Mutational analysis of an antibody Fv designed against the toxin RelE

The site on the bacterial addiction module toxin RelE poses a mixed chemical problem: a binder must cover hydrophobic patches and satisfy an exposed strand edge while accommodating acidic and basic side chains close by. All structures and outcomes here are computed predictions, not experimental measurements.

Target sequence: MSRWRIEFDDRAAKQFRRLGVVDQKRVRSFLDDRVLQSDDPRVLGKSLSGPMAGLWRYRVGDLRIVVRIEHDVLVVYVVAIDDRSRVYR

Starting Fv: VH: EVQLVESGGGLVQPGGSLRLSCAASGFTFSDYSMHWVRQAPGKGLEWVAYISTDGSSTSYADSVKGRFTISADTSKNTAYLQMNSLRAEDTAVYYCARKHISYLFGKYALTFGRLDYWGQGTLVTVSS VL: DIQMTQSPSSLSASVGDRVTITCRASQSILNSLAWYQQKPGKAPKLLIYSADDLQSGVPSRFSGSRSGTDFTLTISSLQPEDFATYYCQQYISFPITFGQGTKVEIK

A model of the two together, with the target as the first chain:
Amino acid sequence: MSRWRIEFDDRAAKQFRRLGVVDQKRVRSFLDDRVLQSDDPRVLGKSLSGPMAGLWRYRVGDLRIVVRIEHDVLVVYVVAIDDRSRVYR
Amino acid sequence: EVQLVESGGGLVQPGGSLRLSCAASGFTFSDYSMHWVRQAPGKGLEWVAYISTDGSSTSYADSVKGRFTISADTSKNTAYLQMNSLRAEDTAVYYCARKHISYLFGKYALTFGRLDYWGQGTLVTVSS
Amino acid sequence: DIQMTQSPSSLSASVGDRVTITCRASQSILNSLAWYQQKPGKAPKLLIYSADDLQSGVPSRFSGSRSGTDFTLTISSLQPEDFATYYCQQYISFPITFGQGTKVEIK
Repeated sequence: MSRWRIEFDDRAAKQFRRLGVVDQKRVRSFLDDRVLQSDDPRVLGKSLSGPMAGLWRYRVGDLRIVVRIEHDVLVVYVVAIDDRSRVYR
Repeated sequence: EVQLVESGGGLVQPGGSLRLSCAASGFTFSDYSMHWVRQAPGKGLEWVAYISTDGSSTSYADSVKGRFTISADTSKNTAYLQMNSLRAEDTAVYYCARKHISYLFGKYALTFGRLDYWGQGTLVTVSS
Repeated sequence: DIQMTQSPSSLSASVGDRVTITCRASQSILNSLAWYQQKPGKAPKLLIYSADDLQSGVPSRFSGSRSGTDFTLTISSLQPEDFATYYCQQYISFPITFGQGTKVEIK
């Protein structure tokens, strides 16, 4: 069984709260039903490169969830949530 | 009043062991993860170790892996650093520091990601 | 590991001066950066978190900013109690890393 936890950066939490209700539900369902249930949350996303090297991203509809995956401590650290055109900025 | 009080430092020979304590008061201990950060004389800050609020996760700097063990006893509001196989380069003031954890919807931690309170430190000197 | 490079390593300034200290991350850390003040013989004190958020109880003359991987701590009008060493710290990933420090001395 996965023992992964999810933590939110303060800015990512603000970004989450600005989402519409439908998008909030989609993000929560993905985090609860996919990420927290996964033995390895890396398989659910893609690693980023260039200036964003060391981070990962998930897709939830038109949204992107940018995370740091800390395997040694089993934490998915959410650092950004936004539309794909803005989230990498 | 928030307090973090480190103790257990002293002079030890290379290869020896010490156990540092960090006694906490004035806040809900289980709402914080605990860190150890050290500072060699005249040098900058180096992060050493982390323990999660429930004690289930730990992380260490490469320079101390396999030699140091962080732990916590929530019934005593105290974090510990067991230091084994000490080397001269471990000579430093050792600070404990806390990181606040809160939760979004009672489930996802809202980490502020900062060490918002530090103890005054305890000196460890490793010398022949 | 993410390296934090601070500049300058030291500076001399007079009371009332505007002081700027910079910190560069070796890769993107988004806004996951804190600034600490440390006076001789004392523990570090948190000043700024999330790159530009002021910690409670810290005077408003302190401010932070970010441009990409470059971060700046500014003291708008230096006070006698501000002579100290300042450290930046990234907290996006383990190992947590600090800049090497900037010592601010009285001219």

Numbering is sequential along each chain. Binder residues are labelled VH or VL, and unlabelled residues belong to RelE. The starting Fv is the first lead.

(1) The first mutant changes VH Tyr50 to His, VH Lys99 to Gly and VH Tyr108 to Leu. The first two residues contact little or nothing, whereas VH Tyr108 lies against Ile6, Phe8 and Leu31 and hydrogen-bonds to Asp32 and the Arg28 backbone. The modelled interface deteriorates sharply. No reliable pose emerges, so loss of these tyrosine contacts is only a plausible cause.

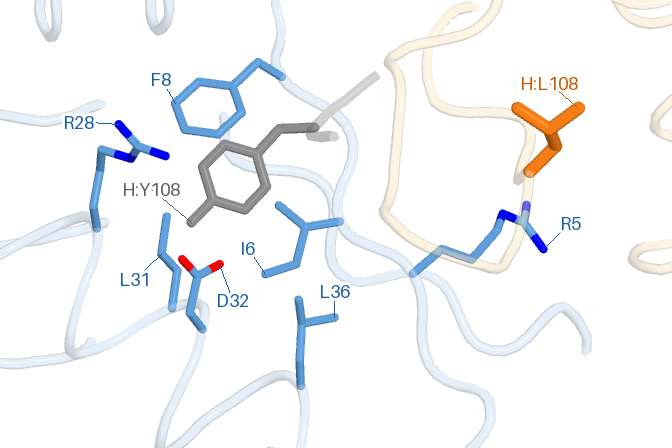
VH Tyr108 to Leu, overlaid on the earlier pose near Ile6, Phe8, Leu31 and Asp32, with the old side chain gray, the new orange and target residues blue. These views use one predicted model apiece and draw its polar contacts as dashes; a bond that most other predictions lack is treated as absent in the text.

(2) VH Leu104 to Phe and VL Asn31 to Tyr replace a leucine touching Phe8 and Phe16 and an asparagine touching Arg11. The pair is predicted to boost binding and becomes the current lead. The phenylalanine additionally reaches Ala13 and Arg17, while the tyrosine stays against Arg11. Fuller coverage of the helix may help, although neither mutation is tested alone.

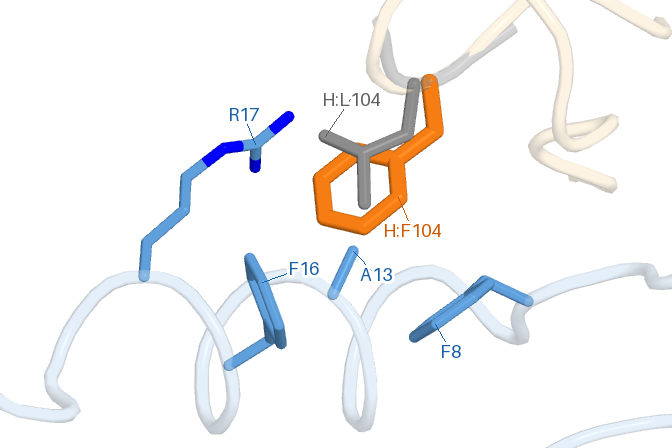
VH Leu104 to Phe beside Phe8, Ala13, Phe16 and Arg17.

(3) This mutant combines VH Ser57 to Thr, VH Phe105 to Leu and VL Tyr31 to Gly. The serine contacts Arg5 and Val73, the phenylalanine Phe16 and Arg28, and the tyrosine Arg11. The combination is predicted to diminish binding. Both VH replacements keep their partners, but glycine largely releases Arg11, which now lies near the like-charged VL Arg66. Lost packing and repulsion may both contribute.

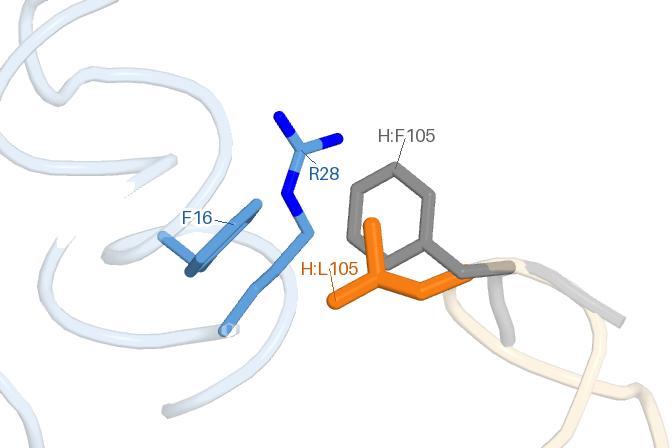
VH Phe105 to Leu beside Phe16 and Arg28.

(4) VH Phe105 to Pro accompanies VH Thr111 to Asn and VH Leu115 to Gly. The phenylalanine covers Phe16 and Arg28, the threonine touches Glu7 and pairs with the Phe8 backbone, and the leucine lacks a stable partner. The modelled interface deteriorates. Proline and asparagine offer only backbone hydrogen bonds, to Arg28 and Phe8 respectively, suggesting that the missing packing matters.

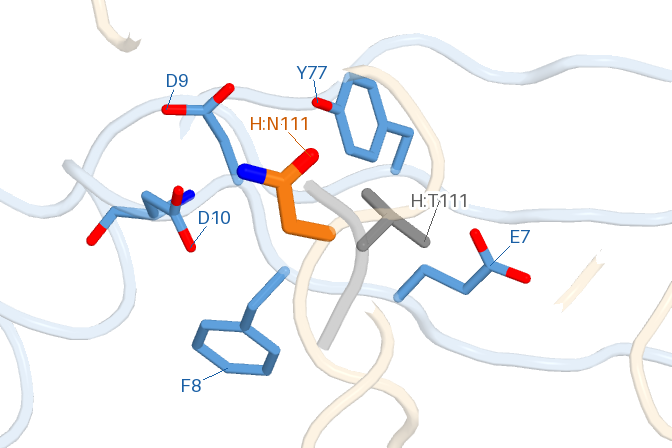
VH Thr111 to Asn near Glu7, Phe8 and Tyr77.

(5) VH Thr111 to Tyr alters the same threonine along Glu7 and Phe8, and VL Ser93 to Gln alters a neighbor of Arg68. Together they are predicted to be damaging. The tyrosine trades Glu7 for Tyr77 and adds a backbone bond with Asp10, while glutamine retains Arg68. VL Phe94 loses its Glu70 hydrogen bond and Val73 contact, so the added bulk may displace that loop.

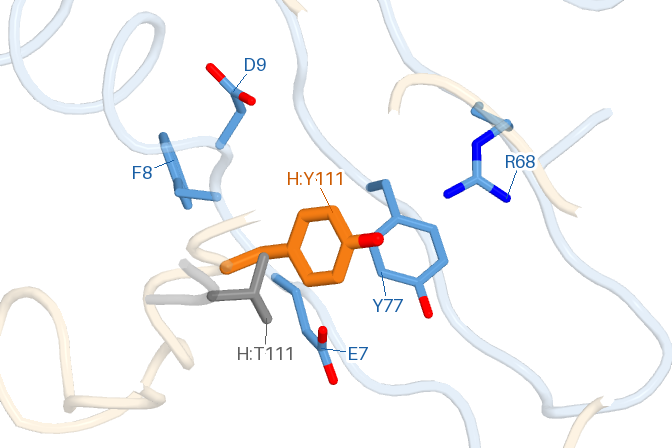
VH Thr111 to Tyr near Glu7, Arg68 and Tyr77.

(6) VH His100 to Tyr changes a residue without lasting target contact, and VH Phe104 to Leu removes the ring spanning Phe8, Ala13, Phe16 and Arg17. This is predicted to diminish binding. The tyrosine finds no partner and the leucine holds only Phe8, strengthening the case for phenylalanine here.

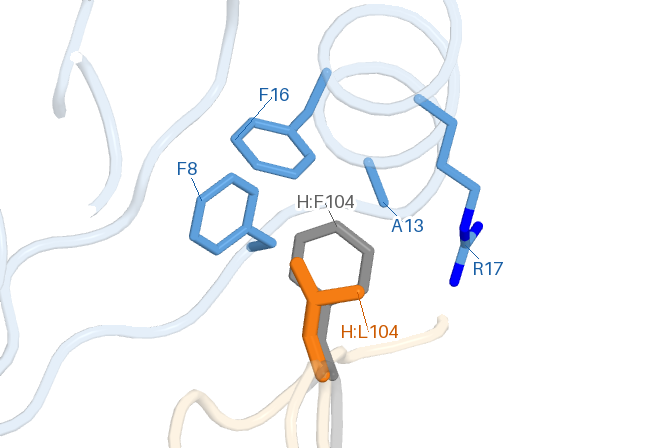
VH Phe104 to Leu beside Phe8, Ala13, Phe16 and Arg17.

(7) VH Ser59 to Met and VL Ile92 to Ala replace a serine grazing Val73 and an isoleucine resting on Leu55 and Val79. The modelled interface deteriorates. Methionine gains Asp72 and Val73, but alanine makes only a backbone hydrogen bond to Arg68. Uncovering the hydrophobic patch probably outweighs the gain.

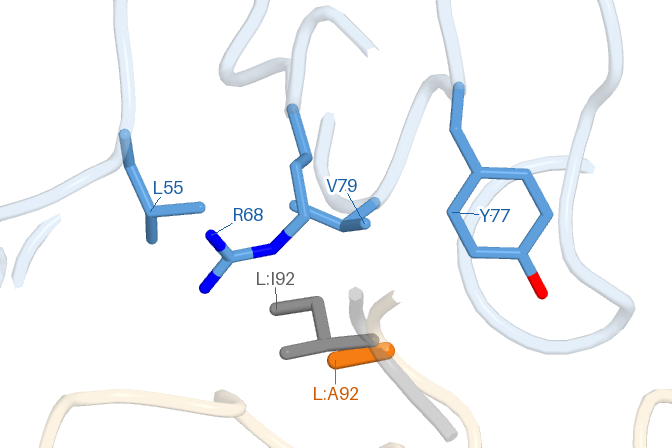
VL Ile92 to Ala near Leu55, Arg68 and Val79.

(8) The mutations are VH Tyr103 to Glu, VH Lys107 to Tyr and VL Ser28 to Trp. The original tyrosine has no stable contact, the lysine forms a salt bridge with Asp32, and the serine touches Met52 and bonds to the Pro51 backbone. The set is predicted to be advantageous and becomes the current lead. Tryptophan keeps the serine's contacts and adds packing against Pro51, Tyr88 and Arg89. VH Tyr107 hydrogen-bonds to Arg28 and Asp32, while the glutamate stays unengaged. Either new ring could explain the improvement.

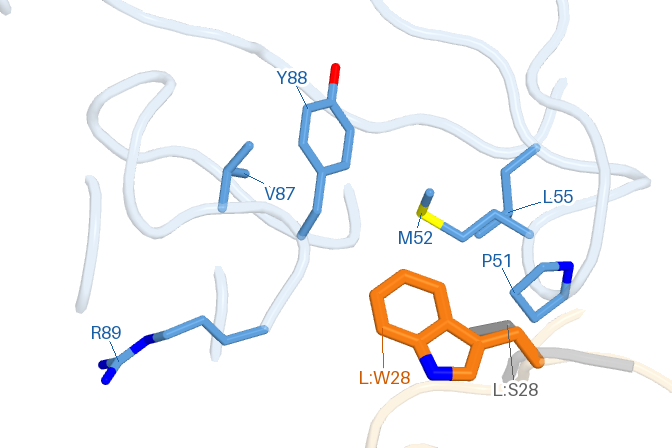
VL Ser28 to Trp beside Pro51, Met52, Tyr88 and Arg89.

(9) VH Tyr108 to Asn removes the ring against Ile6, Phe8, Leu31 and Asp32, and VL Trp28 to Ser removes the one reaching Tyr88 and Arg89. These mutations are predicted to diminish binding. VH Tyr107 moves into the vacated hydrophobic site, asparagine pairs with Phe8, and VH Ala109 loses its backbone bonds to Ile6 and Phe8. Both this slippage and the serine's shorter reach are likely costs.

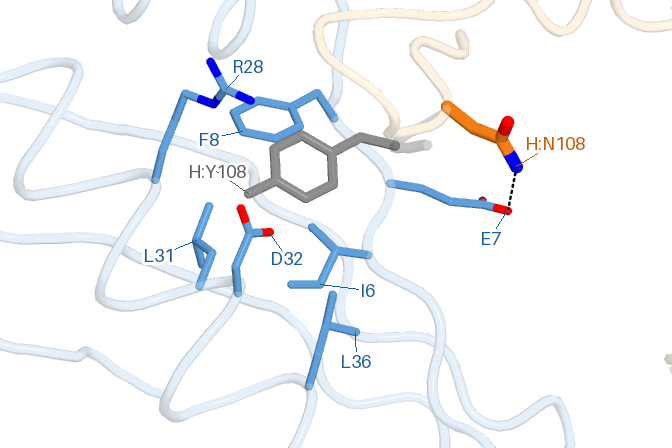
VH Tyr108 to Asn near Ile6, Phe8, Leu31 and Asp32.

(10) VH Thr111 to Tyr is now combined with VL Leu30 to Ile and VL Tyr31 to Arg. The threonine contacts Phe8, Asp10 and Tyr77, the leucine Val79, and the tyrosine Arg11. A large deterioration of the modelled interface follows. The new tyrosine and isoleucine pack more widely, but the arginine places positive charge beside Arg11. Repulsion is a likely cause, perhaps compounded by bulk at VH position 111.

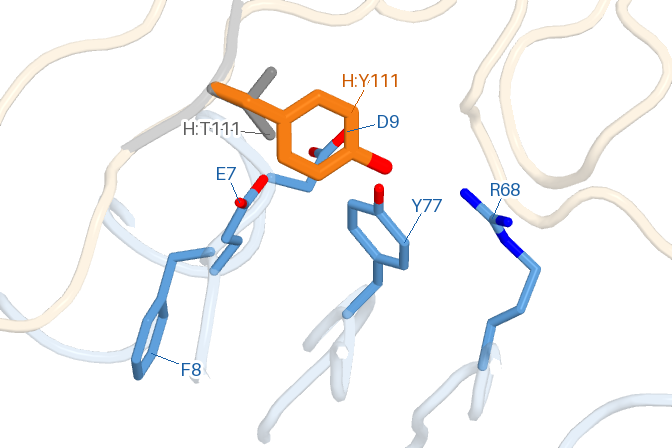
VH Thr111 to Tyr beside Glu7, Phe8, Asp9 and Tyr77.

(11) VH Phe105 to Ser, VL Ile92 to Pro and VL Ser93 to Tyr replace the ring on Phe16 and Arg28 and the side chains on Val79 and Arg68. The mutant is predicted to be severely damaging. Serine hydrogen-bonds to Arg28 but leaves Phe16, proline leaves Val79, and tyrosine retains Arg68. Polar bonds apparently fail to compensate for the lost hydrophobic contact.

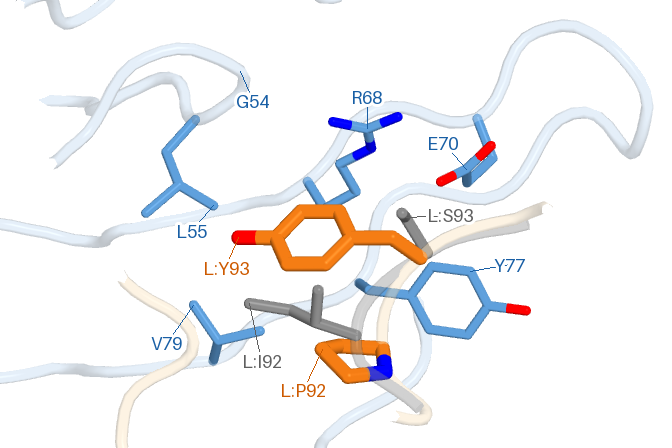
VL Ile92 to Pro and VL Ser93 to Tyr near Arg68, Glu70, Tyr77 and Val79.

(12) VH Phe112 to Gly removes a ring lying against Asp10, and VL Ser32 to Val replaces a residue skimming Asp9. The modelled interface improves, making this mutant the current lead. Valine reaches Val79, while glycine only brushes the target. The gain may reflect added hydrophobic packing, removal of a bulky ring beside a carboxylate, or both.

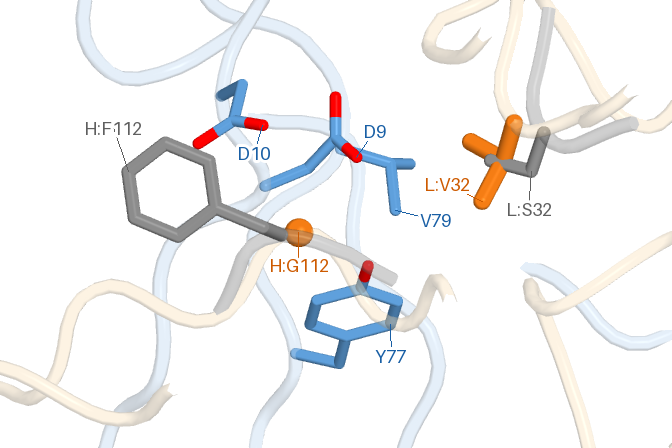
VL Ser32 to Val and VH Phe112 to Gly near Asp9, Asp10, Tyr77 and Val79.

(13) VH Ala109 to Leu is paired with VL Tyr91 to Trp. The alanine touches Glu7 and makes backbone bonds with Ile6 and Phe8, while the tyrosine grazes Asp9 and Tyr77. The pair is predicted to diminish binding greatly. Leucine touches Phe8 without those bonds, VH Tyr107 displaces VH Tyr108, and tryptophan scarcely meets Tyr77. The larger leucine probably disrupts the strand pairing.

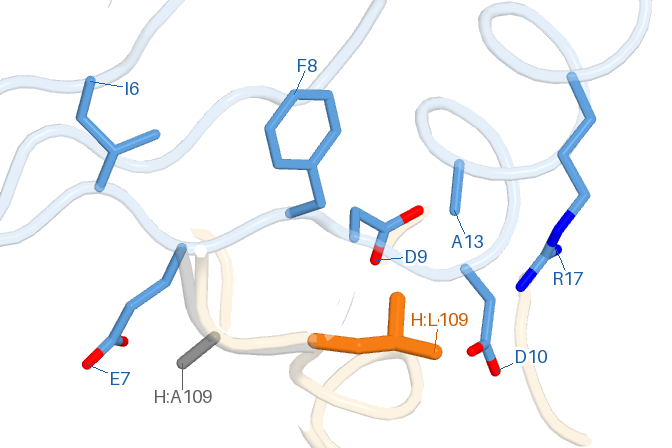
VH Ala109 to Leu near Ile6, Glu7 and Phe8.

(14) VH Thr58 to Val and VH Thr111 to Val each exchange a hydroxyl for a methyl. The first threonine lightly touches Val73, and the second contacts Glu7, Phe8 and Tyr77. The exchange is predicted to be tolerated, with little change, and is not carried forward. VH Val111 loses packing on Tyr77 but preserves the backbone bonds, suggesting that shape matters more than the hydroxyl.

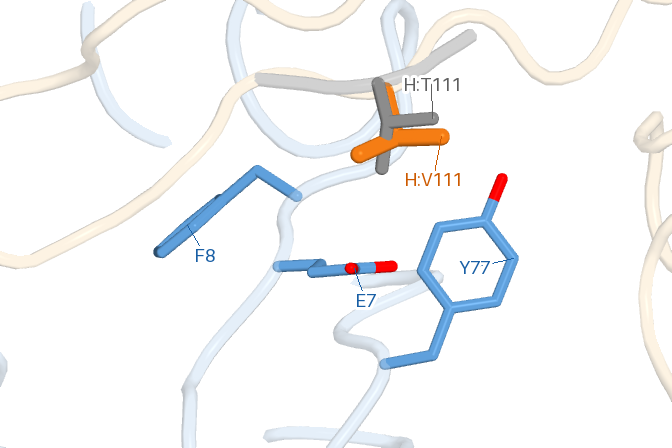
VH Thr111 to Val beside Glu7, Phe8 and Tyr77.

(15) VH Tyr108 to Arg and VH Gly112 to Gln replace the ring against Ile6, Phe8, Leu31 and Asp32 and a glycine with marginal contact. The modelled interface deteriorates markedly. Arginine forms a salt bridge with Glu7 but approaches Arg5, glutamine touches Tyr77, and VH Ala109 loses its strand pairing. A charged residue seems ill suited to the hydrophobic site and may force the loop to shift.

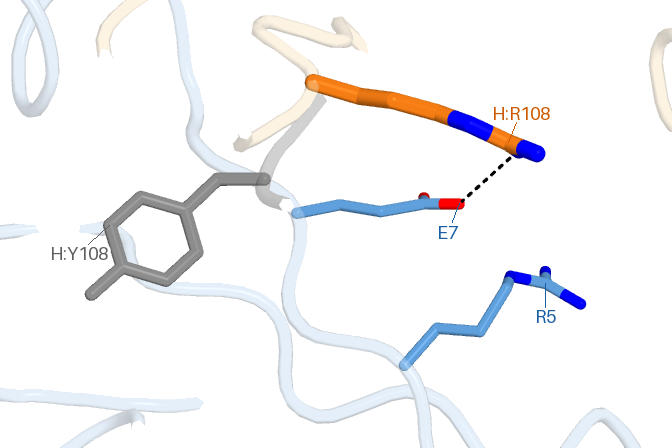
VH Tyr108 to Arg near Arg5 and Glu7, with the earlier binder overlaid on the new pose.

(16) This mutant carries VH Ser57 to Thr, VH Leu110 to His and VL Asp52 to Gly. The serine contacts Arg5 and Val73, the leucine touches Phe8, and the aspartate pairs with Arg11. The modelled interface is about as favorable as before, and the current lead stands. The Arg5 bond and Arg11 salt bridge disappear, and VH Tyr107 replaces VH Tyr108 on Ile6 and Phe8. Histidine bonds to Glu7 and pairs with the Phe8 and Asp10 backbones, which may offset both the losses and the shift.

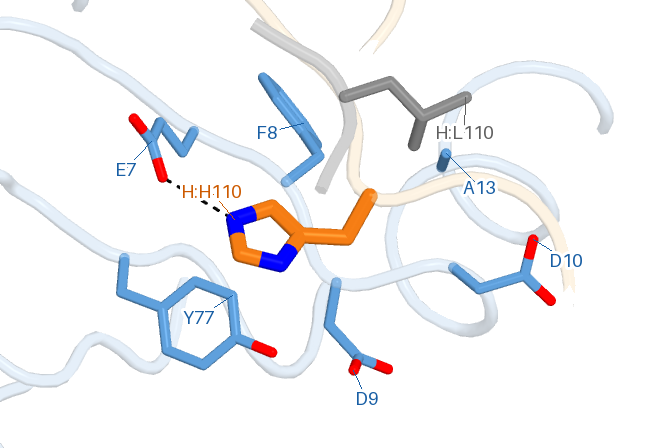
VH Leu110 to His near Glu7, Phe8, Asp10 and Tyr77.

Mutant 12 is the best design overall, with a confidently modelled interface and a large predicted improvement over the start. It carries VH Tyr103 to Glu, VH Leu104 to Phe, VH Lys107 to Tyr, VH Phe112 to Gly, VL Ser28 to Trp, VL Asn31 to Tyr and VL Ser32 to Val.

Final Fv: VH: EVQLVESGGGLVQPGGSLRLSCAASGFTFSDYSMHWVRQAPGKGLEWVAYISTDGSSTSYADSVKGRFTISADTSKNTAYLQMNSLRAEDTAVYYCARKHISEFFGYYALTGGRLDYWGQGTLVTVSS VL: DIQMTQSPSSLSASVGDRVTITCRASQWILYVLAWYQQKPGKAPKLLIYSADDLQSGVPSRFSGSRSGTDFTLTISSLQPEDFATYYCQQYISFPITFGQGTKVEIK

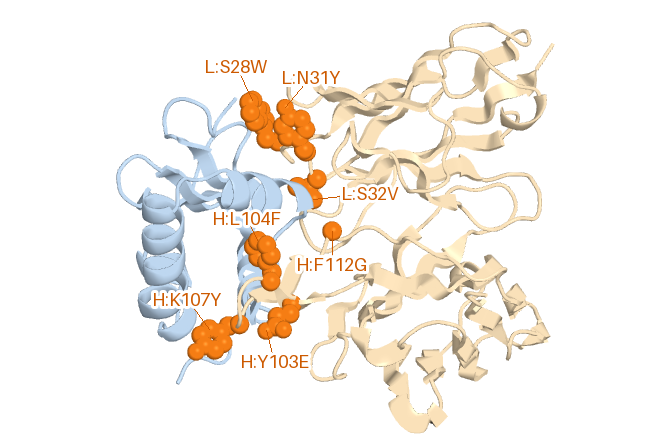
The final complex, with RelE pale blue, the Fv pale orange and side chains that differ from the start as orange spheres.

Because the mutations come in groups, preferences at single positions remain inferences. The predictions favor a VH loop paired with the RelE strand at Ile6 and Phe8, using a small residue at VH 109 and threonine or valine at VH 111. They favor aromatic rings alongside it: VH Phe104 and VH Phe105 around Phe16, VH Tyr107 at Asp32, and VH Tyr108 covering Ile6, Phe8 and Leu31 while bonding to Asp32.

In VL, the predictions favor a large ring at position 28 reaching Tyr88 and Arg89, tyrosine at position 31 against Arg11, and branched hydrophobic residues at positions 32 and 92 over Val79. They disfavor positive charge beside Arg11, bulk at VH 109 or 111, replacement of VH Tyr108 with a nonaromatic residue, and trading hydrophobic coverage for isolated hydrogen bonds.